User: A loop arginine, next to a histidine, stands out at a site on the DUF397 domain-containing protein from Actinomycetes. How does this antibody Fv meet that site?

Target: MAPTATPRSVFTDWFRSTRSNNGNQCVEVRFDGDAVLIRDSKYRRDPAHRPADEPIITVTAREWSAFLDALRTAHRSPGALTASTAADGHTTLRHGTTVLRYTPPEWDAFLLGVHDGEFDRTALTV

Starting Fv: VH: QVQLVQSGAEVKKPGASVKVSCKAFGYTFTDYYIHWVRQAPGQGLEWVGWINPEDGAANYAQKFQGRVTMTRDTSISTAYMELSRLRSDDTAVYYCARAEDWPGPLDIWGQGTMVTVSS VL: DIQMTQSPSSVSASVGDRVTIACRASESVVKLFNWYQQRPGKAPQLLIYAADRLQSGVPSRFSGSGSGTDFTLTINSLQPEDFATYYCQQAFSYRATFGGGTKLEIK

A model of the two together, with the target as the first chain:
């Protein structure tokens, strides 16, 4: 079965799943060559927050691909990028000491996008 | 060999509590969620909740909120489910099962623990 | 919570038959969807995960298909050991739910 979304360039601005119903409350991702960056759009909504302190998870493209495959099959991530669910239903996304927290609607929209292929990258050797 | 071994059958009176244990063997206990699923005689499977043994976080089906508590003891690789204010329709086999991730498949199941609630 | 509607509730079939069991979710669960087999007096066993992937040790006569809200379990060339109850489960939400079950009986 063919994916429903077009693979993205390895260089992007910040983007989110098309399934997000609120751009202010979503998982945001950016591709920068071999790096994949992940952030929480909610961080910038708080005027007390400093931009220099924004938590951003950075992983390699290989780590990202393995993480997406794990999400699609409900397997534990083989790498350092992990997701777990708190008692209140929030998802904690962790890489090293960097932690991002997402509400169930935010994470659900991200998962829908993952399964649609929205966070996949264009193959470089094609 | 990977397995989950549960405590023995329980007979309880209405209004009492029961605590069922589930001991893990053959894998790293804190790497997998433990789910609890029950089955009343002649009925289907009913999800009760899960616990993450790494940090003790748990979530319960709405039907059981306020009556169920899931805990674990990582030093002995054991998960527990306690159900309080028992009534006759809580009579069921209670299974524990593990999942690699919380939305994941339940790949290993315990043998089940029969809990009978009768006067 | 996501509701799972499984049909039929029972089916009678003969050894060698092909059987199809359906399950519908009240909202999309993408492919985060599992099938379990429960033989009489035994604990359930994982059969298929991620909608269409066979668990290790499961015979190839079992297959799953579907995505979104509509899912199907197919058993080709039934064997005597396949007479059991089958349950679907969504694992998209942090609160899992099961279908009501389909009992497969020998004709």
């Amino acid at each position: 079965m063919a994916p429903t979304a077009t693979p993205r360039s390895v260089f992007t601005d910040w983007f989110r799943s098309t399934r997000s119903n609120n751009g202010n409350q979503c998982v945001e991702v950016r591709f920068d060559g071999d790096a994949v960056l992940i952030r929480d759009s909610k961080y910038r909504r708080d005027p007390a927050h400093r931009p220099a302190d924004e938590p951003i998870i950075t992983v390699t493209a290989r780590e990202w691909s393995a993480f997406l495959d794990a999400l699609r099959t409900a397997h534990r991530s083989p790498g350092a990028l992990t997701a777990s669910t708190a008692a209140d239903g929030h998802t904690t996304l962790r890489h090293g000491t960097t932690v991002l927290r997402y509400t169930p609607p935010e994470w659900d929209a991200f998962l829908l996008g993952v399964h649609d292929g929205e966070f996949d990258r264009t193959a470089l050797t094609v | 060999q990977v397995q989950l071994v549960q405590s023995g059958a329980e007979v309880k009176k209405p209004g009492a509590s029961v605590k069922v244990s589930c001991k893990a063997f053959g894998y790293t206990f804190t790497d997998y969620y433990i789910h609890w699923v029950r089955q009343a005689p002649g009925q289907g499977l009913e999800w009760v909740g899960w616990i993450n043994p790494e940090d003790g976080a748990a979530n319960y089906a709405q039907k059981f909120q306020g009556r169920v508590t899931m805990t674990r003891d990582t030093s002995i690789s054991t998960a527990y489910m306690e159900l309080s204010r028992l009534r006759s329709d809580d009579t069921a086999v209670y299974y524990c099962a593990r999942a690699e991730d919380w939305p994941g498949p339940l790949d290993i199941w315990g043998q089940g623990t029969m809990v009978t609630v009768s006067s | 919570d996501i509701q799972m509607t499984q049909s039929p509730s029972s089916v009678s079939a003969s050894v060698g038959d092909r059987v199809t069991i359906a399950c519908r979710a009240s909202e999309s669960v993408v492919k985060l969807f599992n099938w379990y087999q429960q033989r009489p007096g035994k604990a359930p066993q994982l059969l298929i995960y991620a909608a269409d992937r066979l668990q290790s040790g499961v015979p190839s006569r079992f297959s799953g298909s579907g995505s979104g809200t509509d899912f199907t379990l197919t058993i080709n060339s039934l064997q005597p050991e396949d007479f059991a109850t089958y349950y679907c489960q969504q694992a998209f939400s942090y609160r899992a739910t099961f279908g009501g079950g389909t009992k497969l009986e020998i004709k």

Reply: VH Asp31 and Glu100 engage that arginine, target Arg76. VH Trp50, VH Trp102 and VL Tyr94 gather around target Thr85 on a strand, while VL Val30, Leu32 and Phe92 cover a helix. Numbering is sequential along each chain. All structures and outcomes here are computed, with no experimental test behind them.

User: What does VH Pro103His do in CDR-H3?

Reply: It is predicted to impair binding. The proline has no stable target contact, yet with histidine the Fv cannot be placed reliably. Contacts do not explain this, though proline may support this particular loop sequence. The start remains the current lead.

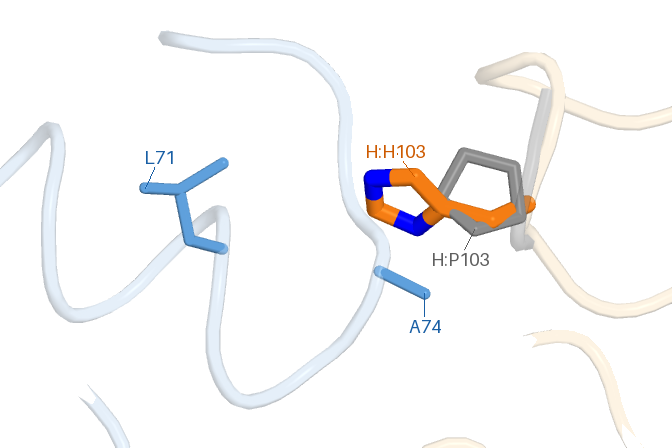
VH Pro103His near target Leu71 and Ala74, with the old side chain gray, the new one orange and target residues blue. These views use one predicted model apiece and draw its polar contacts as dashes; the text counts only contacts that most of the models share.

User: What about VL Val30Tyr in CDR-L1?

Reply: This substitution is expected to hurt. Valine rests against target His115 on the helix, whereas the tyrosine candidate has no dependable docking geometry. The ring may be too bulky there, and valine stays.

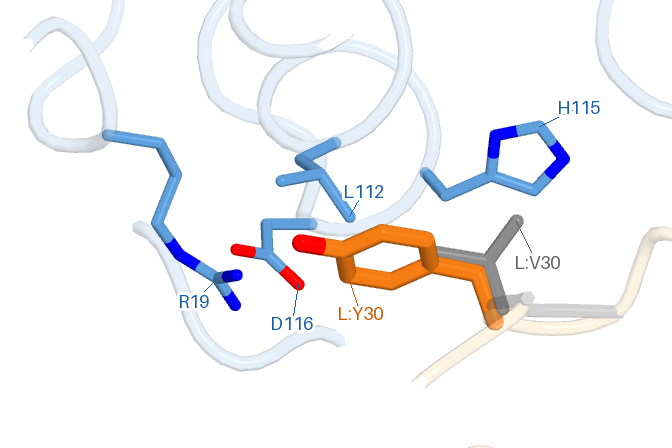
VL Val30Tyr, overlaid on the earlier pose, with target Arg19, Leu112, His115 and Asp116.

User: And VH Ala57Trp in CDR-H2?

Reply: It is predicted to be harmful. Alanine lies against target Ala86 and Ala87, and with tryptophan the binding mode becomes uncertain. So close an approach probably leaves little room for an indole. Alanine is kept.

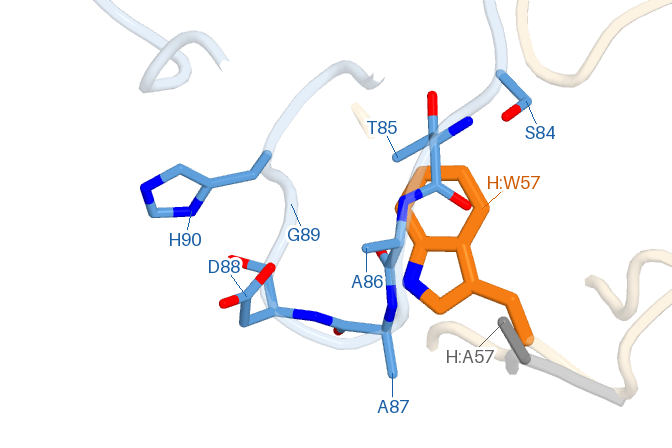
VH Ala57Trp, overlaid on the earlier pose, beside target Ser84 through His90.

User: How does VH Trp50Thr fare in the same loop?

Reply: Binding is predicted to be impaired. Tryptophan covers target Thr85, and the threonine candidate finds no convincing orientation. A short side chain presumably cannot replace that broad surface, so the current lead stands.

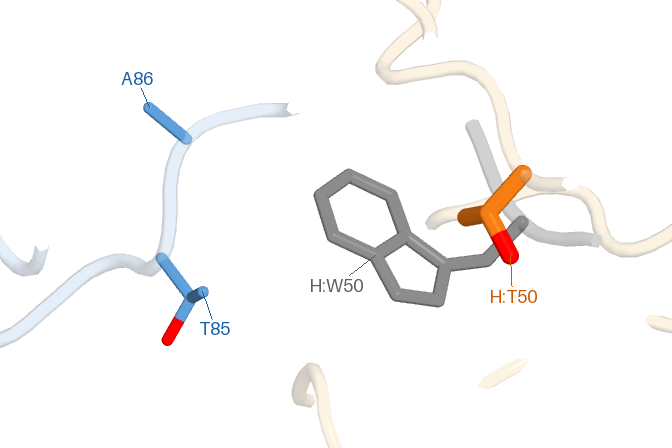
VH Trp50Thr with target Thr85 and Ala86.

User: What happens with VL Tyr94Asn in CDR-L3?

Reply: Asparagine is expected to hurt. Tyrosine spans target Thr85, Gly89 and Pro104, and without it the arrangement of the complex is in doubt. A small amide seems unable to bridge strand and helix as the ring does. Tyrosine stays.

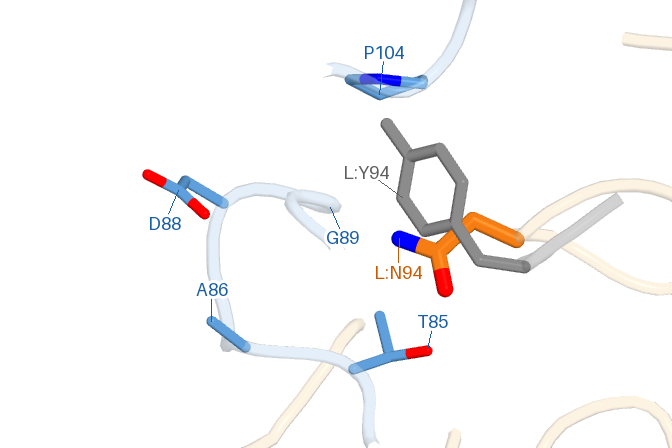
VL Tyr94Asn, overlaid on the earlier pose, near target Thr85, Gly89 and Pro104.

User: What about VH Asp101Ser in CDR-H3?

Reply: It is predicted to improve binding greatly. Aspartate only grazes target Ala74, His75 and Ala83, while serine settles against His75. A carboxylate is costly to strip of water without a good partner, so a small neutral group may suit this loop better.

The gain comes despite lost contacts between VH Ala57 and target Ala87, VH Trp102 and target Trp107, and VL Tyr94 and target Thr85. This candidate becomes the current lead.

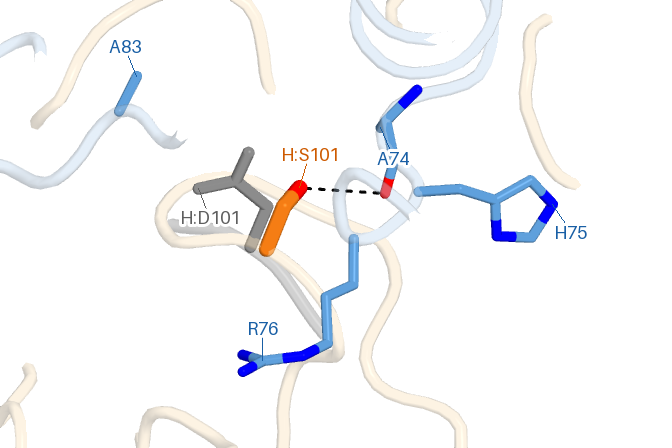
VH Asp101Ser with target Ala74, His75, Arg76 and Ala83.

User: And VH Asp31Trp in CDR-H1?

Reply: That is predicted to be harmful. Tryptophan preserves the backbone hydrogen bond and packing with target Arg76 but gives up the salt bridge. VL Ser67 also loses contact with target Met1. Negative charge appears useful here because it has a positive partner, and aspartate is retained.

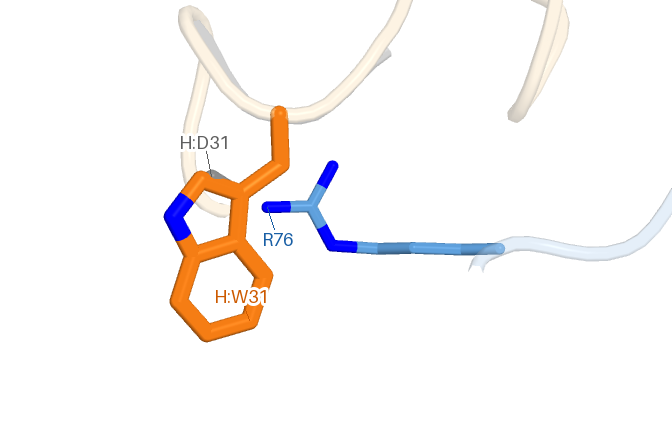
VH Asp31Trp beside target Arg76.

User: What does VH Trp102Ile do in CDR-H3?

Reply: Isoleucine is expected to help. Both side chains sit against target Thr85, but VL Tyr94 now regains its own contact there, suggesting that a compact hydrophobic group shares the space better. Packing is lost between VH Glu100 and target His75, and between VL Ser67 and target Met1. The current lead now carries VH Ser101 and Ile102.

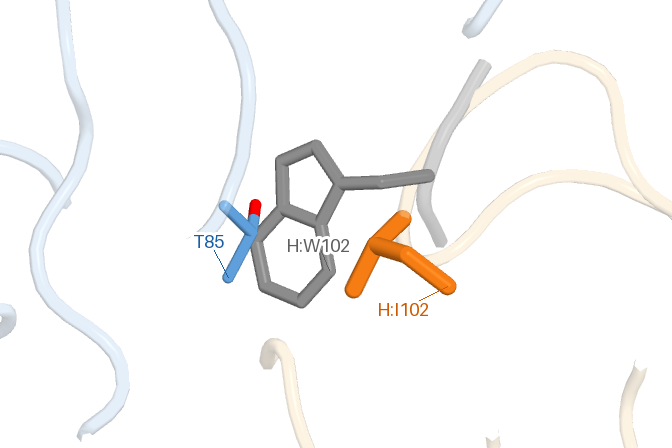
VH Trp102Ile beside target Thr85.

User: How does VL Phe92Ala fare in CDR-L3?

Reply: It is predicted to impair binding severely. Phenylalanine lies across target Asp108, Leu111 and Leu112, while alanine merely brushes Asp108, probably leaving the helix's leucines poorly covered. VL Leu32 and Tyr49 also part from target Ala74 and His75, respectively. New CDR-H3 contacts with target His75, Thr85 and Leu111 do not compensate, so phenylalanine stays.

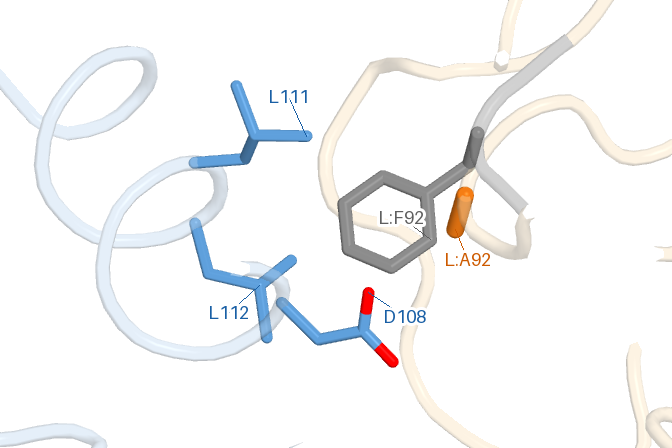
VL Phe92Ala with target Asp108, Leu111 and Leu112.

User: And VL Phe92Trp?

Reply: This is expected to hurt, though less than alanine. Tryptophan reaches the same helix residues as phenylalanine. Elsewhere, VH Ile102 gains a backbone hydrogen bond to target Thr85, and VL Leu32 meets target Thr73. However, VH Glu100 loses its hydrogen bond to target His75, and VL Val30 leaves target Leu112. The larger ring may shift the surrounding fit, and it is not adopted.

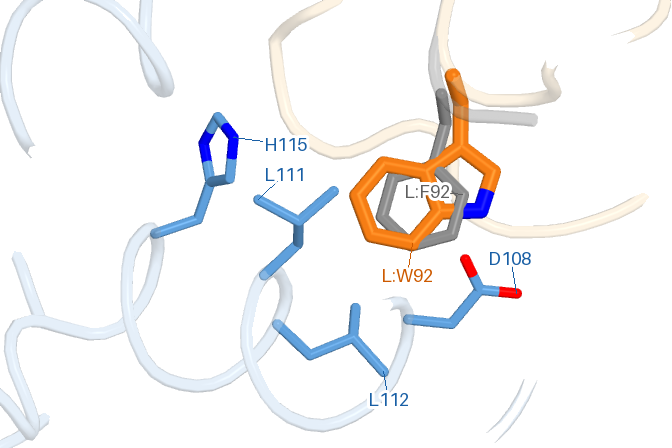
VL Phe92Trp with target Asp108, Leu111, Leu112 and His115.

User: What about VH Tyr32Ile in CDR-H1?

Reply: It is predicted to be harmless, with no clear benefit. Tyrosine only skims target Arg76, and isoleucine makes no lasting contact, so the position looks peripheral. VL Ala50 picks up target Thr73, while VH Glu100 loses its hydrogen bond to target His75. The current lead is unchanged.

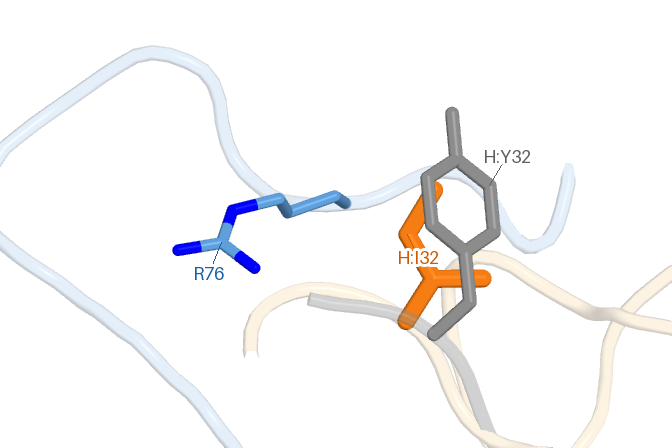
VH Tyr32Ile near target Arg76.

User: What does VH Pro103His do in the current lead?

Reply: Here it is predicted to be helpful. Proline hardly reaches target Ala74, whereas histidine leans on target Leu111. Packing also returns between VH Glu100 and target His75, and between VL Ser67 and target Met1.

The same substitution is unfavorable in the starting Fv, which differs only at VH 101 and 102. The smaller neighbors may let the loop accommodate histidine, though neither can be credited alone. This candidate becomes the current lead.

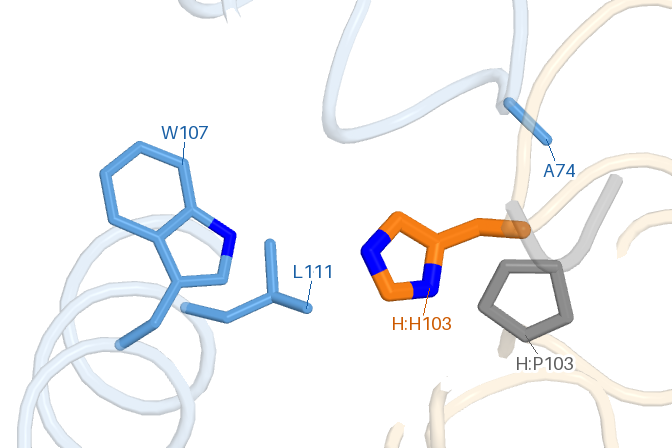
VH Pro103His with target Ala74, Trp107 and Leu111.

User: And VH Ala57Gly in CDR-H2?

Reply: Predicted binding is about the same. In this background, alanine has only glancing contact with target Thr85 and Ala87, and glycine with Ala87. The methyl group seems dispensable, although the tryptophan candidate warns against bulk. Alanine stays.

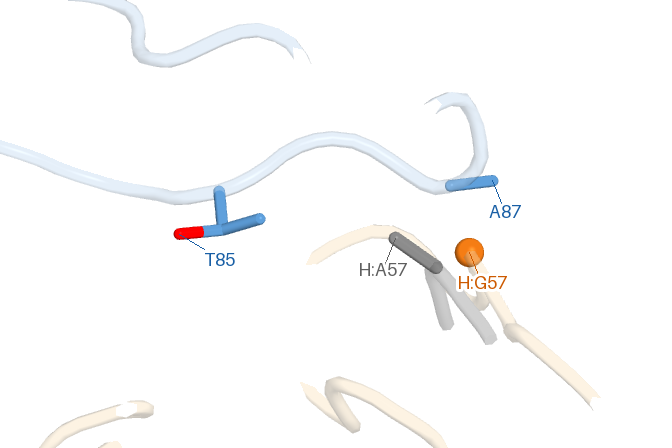
VH Ala57Gly with target Thr85 and Ala87.

User: How does VH His103Tyr fare?

Reply: It is expected to neither help nor hurt. Tyrosine keeps the contact with target Leu111, adds Leu71 and Ala74, and forms a hydrogen bond to Trp107. The contacts do not explain why this brings no gain. Histidine is retained.

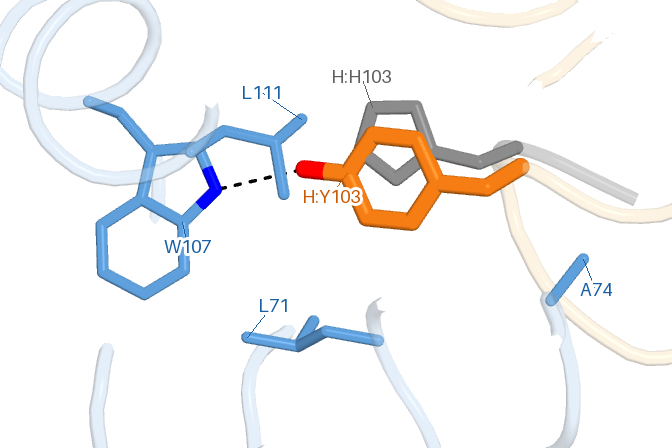
VH His103Tyr with target Leu71, Ala74, Trp107 and Leu111.

User: Which candidate is best overall?

Reply: The one combining VH Asp101Ser, Trp102Ile and Pro103His, which is predicted to bind far better than the start. Its interface is modelled with confidence and includes a hydrogen bond from VH Ser101 to the backbone of target Ala74.

Final Fv: VH: QVQLVQSGAEVKKPGASVKVSCKAFGYTFTDYYIHWVRQAPGQGLEWVGWINPEDGAANYAQKFQGRVTMTRDTSISTAYMELSRLRSDDTAVYYCARAESIHGPLDIWGQGTMVTVSS VL: DIQMTQSPSSVSASVGDRVTIACRASESVVKLFNWYQQRPGKAPQLLIYAADRLQSGVPSRFSGSGSGTDFTLTINSLQPEDFATYYCQQAFSYRATFGGGTKLEIK

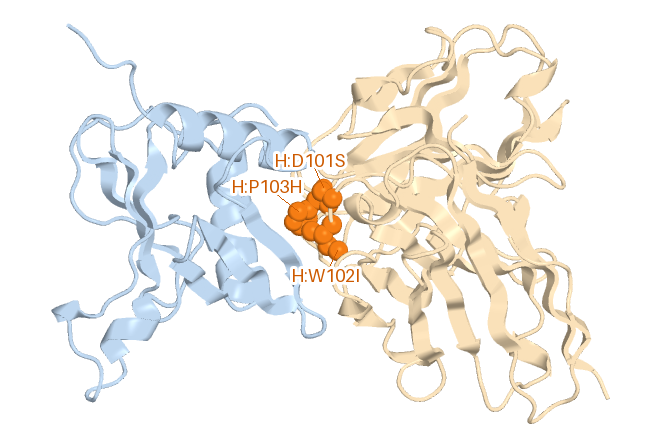
The whole final complex, with the target pale blue, the binder pale orange and side chains that differ from the start as orange spheres.

User: What does this target want from a binder?

Reply: At the target's Ala74 to Arg76 loop, the predictions favor an acidic residue at VH 31 and a small, neutral, polar one at VH 101. VH Glu100 adds hydrogen bonds there, though no candidate varies it. Around target Thr85, they favor aromatics at VH 50 and VL 94 beside a compact hydrophobic residue at VH 102.

On the helix bearing target Leu111, Leu112 and His115, they favor phenylalanine at VL 92 and valine at VL 30. Histidine or tyrosine suits VH 103 once VH Ser101 and Ile102 are present.

The predictions argue against bulky rings at VL 30 or VH 57, aspartate at VH 101 and tryptophan at VH 31. They also disfavor shrinking VH Trp50 or VL Tyr94, enlarging VL Phe92 and, above all, removing its ring.